User: The target is RaiA, a ribosome-associated translation inhibitor from Dyella, though the chain here may be only one domain of it. The binder is an 87-residue minibinder.

Target sequence: MSFLIEVSFLDMRPSKALYEDISRHALQLEHFAPTLTDCRITVRHTEARHRTGNHYRVLARVSLPGAQFEARRETGNDTHADVHVAVRDTFAALRRQLQDFLQVRRGEVKHHERPDAR

Starting binder: MREVVFKEDERGNVWGSLAKTAEELEAFREYLERNHPEIVEELRRKEWRVVDAPEPGSGAPLVEMPAELMERYADAFEELLRRRRRR

Predicted starting complex, target first:
Amino acid sequence: MSFLIEVSFLDMRPSKALYEDISRHALQLEHFAPTLTDCRITVRHTEARHRTGNHYRVLARVSLPGAQFEARRETGNDTHADVHVAVRDTFAALRRQLQDFLQVRRGEVKHHERPDAR
Amino acid sequence: MREVVFKEDERGNVWGSLAKTAEELEAFREYLERNHPEIVEELRRKEWRVVDAPEPGSGAPLVEMPAELMERYADAFEELLRRRRRR
């Protein structure tokens, strides 16, 4: 069963270049966590009431057996200069969530997790 | 533009899909024929289709086409909406 990647562009021009960037990040994440079954990303053009210019919101969800994780980022903050940066940071947040989840799952299954486990 | 979804098929080709009302599709078809005949020719040569919405009564048919063409198609629709909005 292959890893599904789906990218939704809401109220904005779809971009093959942006799809390819998102796909690269998703495949890197799947390489890190091979049990991932799908990655669904939404990129939305939004209006910022306290800022001028175009603003984008990136929302990503990943799934694996028994768990789902979400992360989101917006452009227009000082740390998110463009949508590609927001994509990068979204996937970094997902990776941190997956790392934490996998450490918990490892602890539930590892036979040497505790020095005094019986 | 509303929602456009990109995803891969089993052969690795990237497809775009979007939902349009029948009225929007008719107006868009007329616009494309007049202003972007190259896109109309591409659509005739490539597999694309209008599919029913997933739920009866949702009202929105879907159009699927290769992602490169969808990118071009979405731009043309945006031009149409801008021109209608100016009045």

Which part of the target does it cover?

Expert: A strand running from L4 to L10, the loop from D11 to S15, and the start of the helix that follows, including K16 and Y19. The binder lays its first strand along the target's strand, pairing backbone to backbone, and sets its third helix over the loop and K16. Structures and outcomes here are all computed, none measured, so whether any design really binds is unknown.

User: Start with P61V, in the binder's fourth strand. What does it do?

Expert: It is predicted to stabilize the complex by a large margin, so V61 is carried forward. Neither P61 nor V61 has a steady contact with the target. The one gain is elsewhere, where the binder's A67 now rests against target K16. Valine suits a strand better than proline, which may help the binder hold its shape, but the contacts don't prove it.

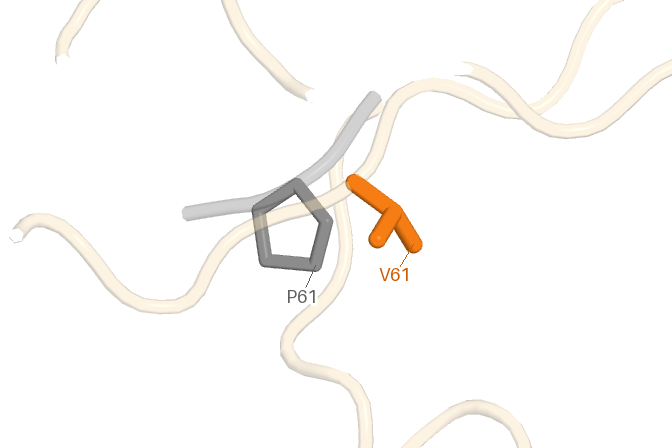
Close-up of P61V, with the old side chain gray and the new one orange; no target residue is close enough to be drawn. Each close-up shows one of several predicted models, with close polar atoms joined by dashes; some don't hold up in repeat predictions, and the text doesn't count them.

User: Next, R2K in the first loop together with E68Q on helix 3.

Expert: This variant is less likely to bind, by the model, and is dropped. K2 keeps its backbone pairing with target D11 and adds a second backbone hydrogen bond there. At 68, the glutamate lies against target K16 and forms a salt bridge with it, while Q68 is only loosely near. Losing that charge pairing is a likely reason, though the edits were not tested apart.

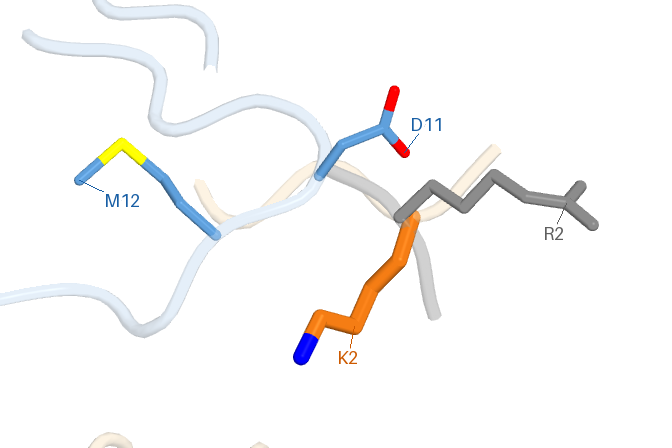
Close-up of R2K beside target residues D11 and M12.

User: Now three edits at once: K7R in strand 1, K20M in strand 2 and E78D on helix 3.

Expert: The modelled interface improves plainly, and all three edits are kept. Only position 7 has steady target contacts. K7 rests against target E6 and pairs with its charge; R7 keeps the salt bridge and lies along target L4 instead. Positions 20 and 78 touch nothing steadily before or after, so the contacts can't say which edit matters.

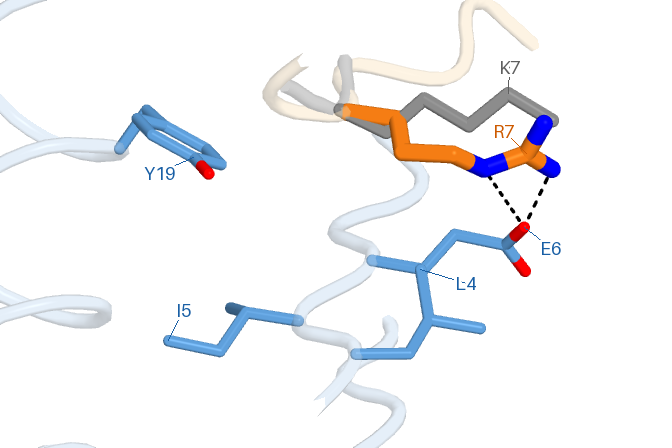
Close-up of K7R with target residues L4, I5, E6 and Y19.

User: Then E3L and F6W, both in strand 1, with R45E on helix 2.

Expert: That combination is strongly disfavored by the calculation, and the best design so far stands. L3 still covers target L10 but loses E3's hydrogen bond to target S8. W6 keeps the backbone pairing with target V7 and the neighbors F6 had, and adds target S15. Position 45 has no steady contact either way, and E71 of the binder lets go of S15. Leucine's inability to replace the bond to S8 may contribute, but no single edit can be blamed.

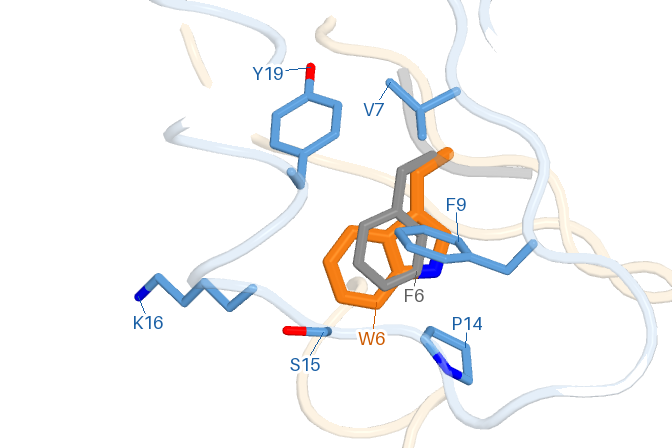
Close-up of F6W with target residues V7, F9, P14, S15, K16 and Y19.

User: What about R7I alone, at the strand position that just became arginine?

Expert: It is predicted to destabilize the complex, so R7 stays. I7 still lies against target L4, but the salt bridge to target E6 is gone. A plausible reason is that isoleucine, being entirely nonpolar, has nothing to offer a charged neighbor.

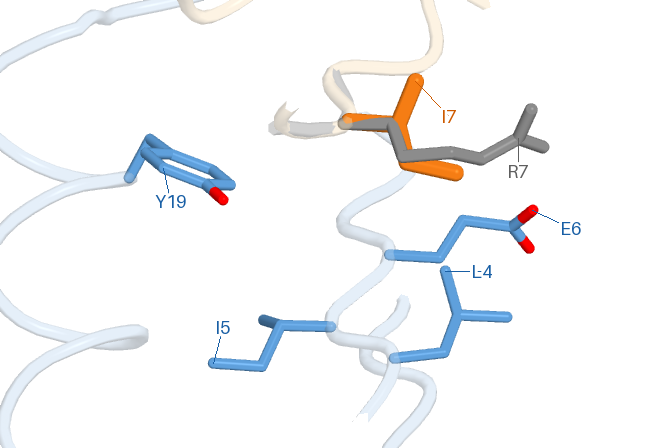
Close-up of R7I with target residues L4, I5, E6 and Y19.

User: And E8D in strand 1, V14A in strand 2 and R72K on helix 3, together?

Expert: The calculation sees practically no difference, so the best design so far is unchanged. D8 hydrogen-bonds to target Y19 through its backbone and again in its own right, where E8 is only loosely near. A14 still touches Y19 despite being smaller. R72's slight contact with target R13 disappears, and the binder's F6 loses K16. The small gains and losses may simply offset each other.

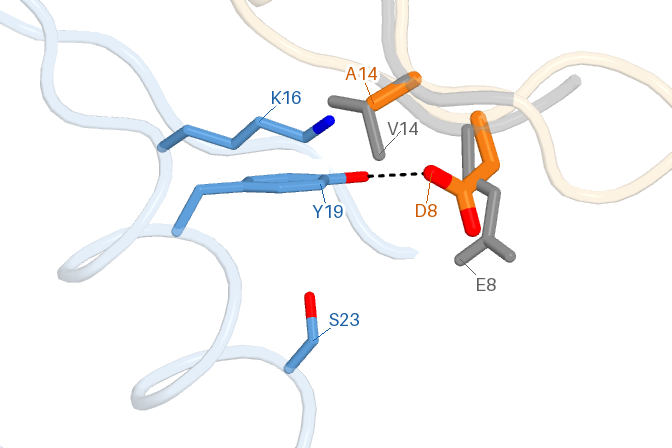
Close-up of E8D and V14A with target residues K16, Y19 and S23.

User: F6V next, a single edit in the middle of strand 1.

Expert: The modelled interface deteriorates, and F6 is retained. V6 keeps the backbone pairing with target V7 and still touches F9 and Y19, but no longer reaches P14 or K16. The binder's E71 picks up P14, while R7 loses L4. The likely reason is size: valine is smaller than phenylalanine and has no aromatic ring to spread over this surface.

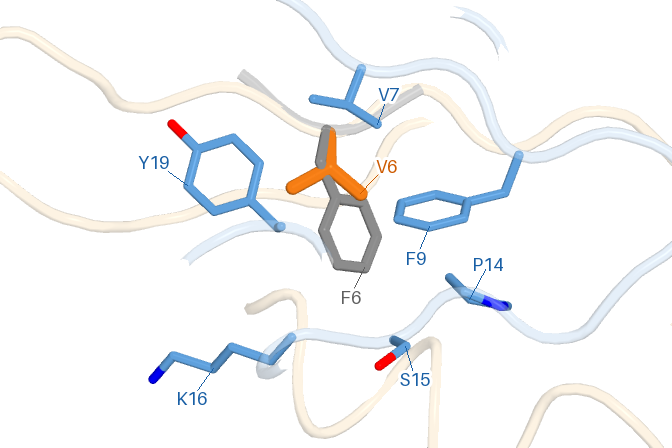
Close-up of F6V with target residues V7, F9, P14, S15, K16 and Y19.

User: How about two larger side chains, V14R in strand 2 and A67Y on helix 3?

Expert: By the model, this pair is less likely to bind, and it is not kept. Yet both edits gain contacts: R14 stays on target Y19 and forms a salt bridge with target E20, and Y67 touches K16 and Y19 and hydrogen-bonds to E20. Meanwhile, the binder's F6 loses K16 and R7 loses L4. The added bulk may disturb those neighbors, but the contacts don't settle it.

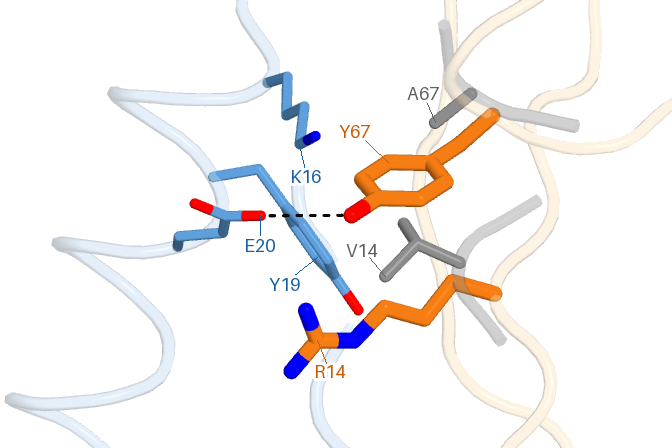
Close-up of V14R and A67Y with target residues K16, Y19 and E20.

User: Then E71D on helix 3, which keeps the charge but shortens the side chain.

Expert: It is disfavored by the calculation, so E71 remains. E71 rests on target S15 and its side chain hydrogen-bonds to the backbone of K16. D71 loses both and turns to target R13, forming a salt bridge there. The binder's A74 also loses P14. The shorter side chain probably can't reach what glutamate reaches, and the new charge pair doesn't make up for it.

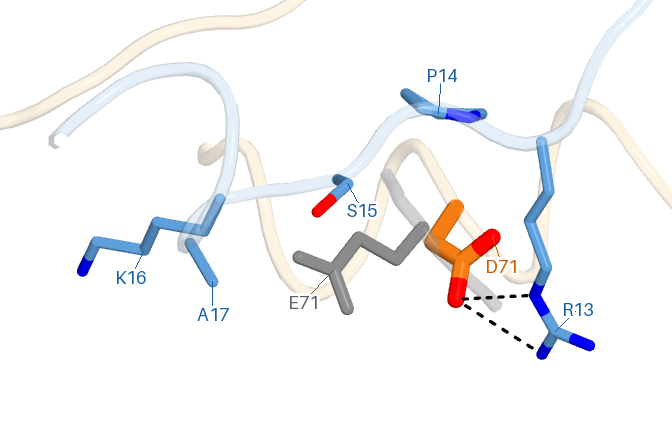
Close-up of E71D with target residues R13, P14, S15, K16 and A17.

User: One turn further along that helix, D75H?

Expert: The complex is predicted to be less stable with this edit, and D75 is kept. D75 lies against target R13 and forms a salt bridge with it; H75 has no steady contact with the target at all. Histidine lacks the negative charge that suits an arginine, which is the likely reason.

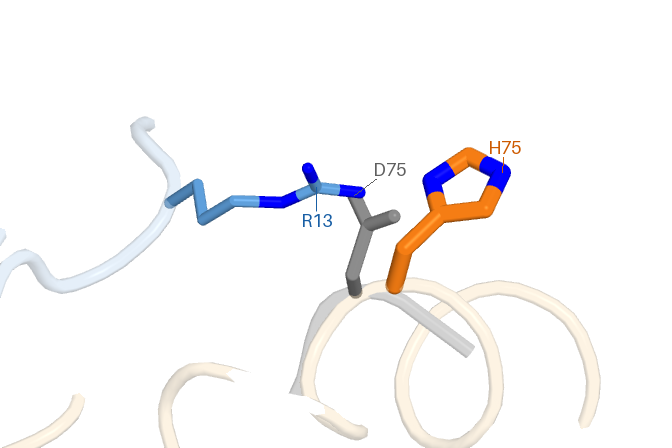
Close-up of D75H beside target residue R13.

User: V4I in strand 1 adds a little bulk. What happens?

Expert: Nothing much: the model rates it level with the best design so far, which stays as it is. I4 keeps both the backbone pairing with target F9 and the contact with target P14, and the binder's E71 gains P14. The two side chains are both nonpolar and similar in size, so a similar result makes sense.

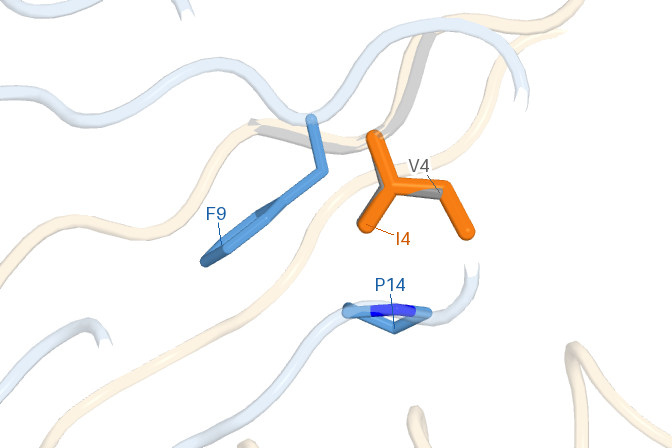
Close-up of V4I with target residues F9 and P14.

User: Next, R2M in the loop, V5E in strand 1 and E68R on helix 3.

Expert: This variant is far less likely to bind, by the model, and is rejected. M2 loses R2's hydrogen bonds to target D11 and M12. E5 sits beside target E6, negative against negative, and no longer touches S8. R68 gives up E68's salt bridge with target K16, and the binder's E3 loses S8. Placing like charges near E6 and K16 probably hurts, but the three edits can't be separated.

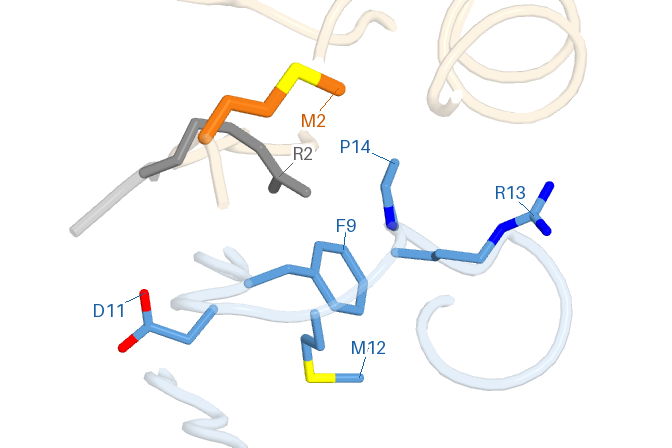
Close-up of R2M with target residues F9, D11, M12, R13 and P14.

User: Back to position 7 with R7T, a small polar side chain?

Expert: The prediction barely moves, and R7 stays in the best design so far. T7 loses the salt bridge with target E6 and the contact with L4, but rests against E6, and the binder's E8 gains a hydrogen bond to target Y19. So the salt bridge alone can't explain why isoleucine did worse here. Threonine's polarity may be what makes it tolerable beside E6.

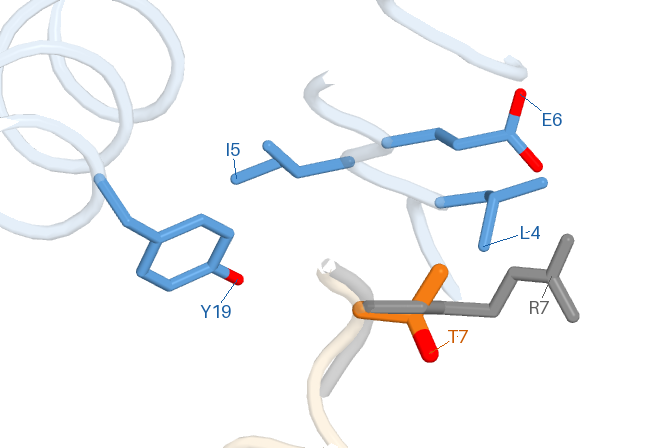
Close-up of R7T with target residues L4, I5, E6 and Y19.

User: Now N13E in strand 2 with A22R on helix 1.

Expert: The pair is favored by the calculation, by a plain margin, and both edits are carried forward. Neither position has a steady target contact before or after, so the interface doesn't explain the gain. An effect on the binder's own fold is possible, but unproven.

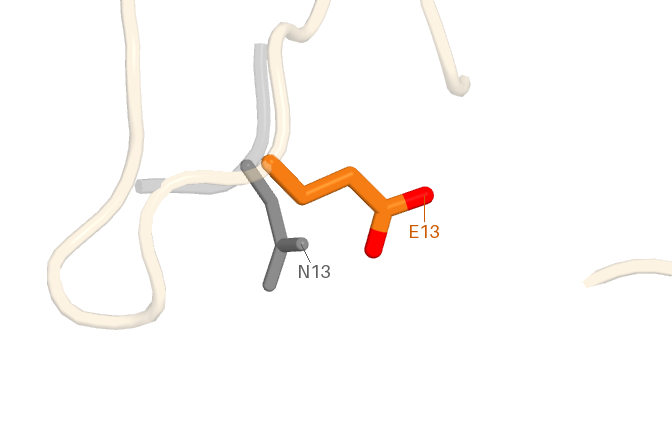
Close-up of N13E; no target residue is close enough to be drawn.

User: E71N, then: about the size of aspartate, but uncharged?

Expert: The modelled interface deteriorates badly, and E71 stays again. N71 loses target S15 and the hydrogen bond to K16's backbone, keeping only loose contact with R13 and P14. Around it, the binder's A67 and E68 lose their hold on K16 and F6 loses S15, while V5 gains S8. Like aspartate, asparagine is probably too short, and it also lacks a charge.

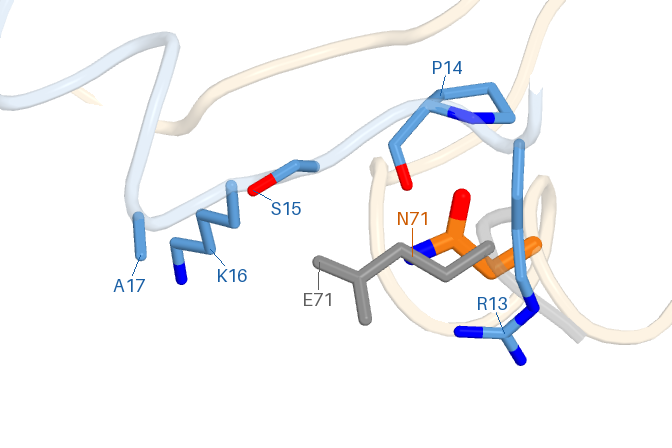
Close-up of E71N with target residues R13, P14, S15, K16 and A17.

User: And D78E, which restores the starting residue on helix 3?

Expert: It makes no real difference in the prediction, so D78 remains. D78 is only loosely near target M12, and E78 has no steady contact. Elsewhere, the binder's M1 moves from L10 to M12 and R13, V5 gains S8, and R2 loses its backbone pairing with D11. Both side chains are acidic, which may be why they are interchangeable here.

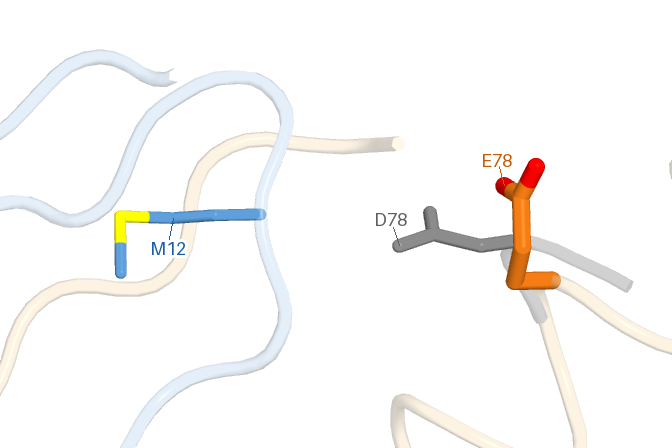
Close-up of D78E beside target residue M12.

User: Which design finishes as the best?

Expert: The one carrying P61V, K7R, K20M, E78D, N13E and A22R. It is predicted to bind far better than the start.

Final binder: MREVVFREDERGEVWGSLAMTREELEAFREYLERNHPEIVEELRRKEWRVVDAPEPGSGAVLVEMPAELMERYADAFDELLRRRRRR

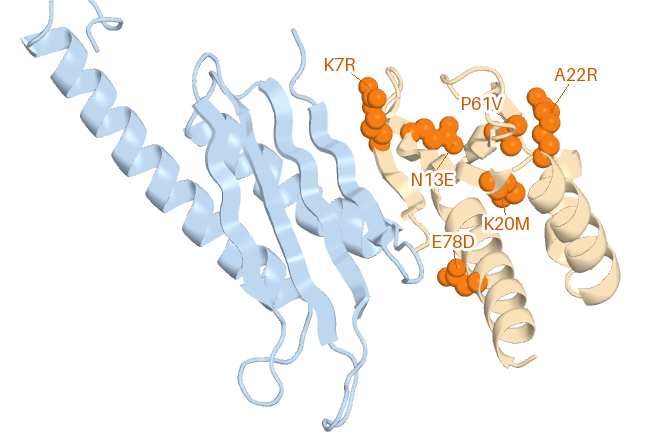
The whole final complex, target pale blue and binder pale orange, with the side chains that differ from the start as orange spheres.

User: What, then, does this target want from a binder?

Expert: The predictions favor a strand paired along the target's V7, F9 and D11, with a helix over its loop and K16. On the strand, position 6 wants a large aromatic: valine is too small, and tryptophan was tried only in company. Position 4 takes valine or isoleucine. Position 7, beside target E6, accepts arginine or threonine but not isoleucine.

On the helix, position 71 needs glutamate's length as well as its charge, and position 75 wants aspartate, not histidine, facing target R13. An acid at 68 suits K16, and E3 and R2 make useful hydrogen bonds, though the evidence at all three comes from combined edits. The same doubt applies to the advice to avoid an acid at 5, near E6, and bulk at 14 and 67.

Finally, look beyond the contacts. V61 brings a large predicted gain, and E13 with R22 a further one, without any of them steadily touching the target.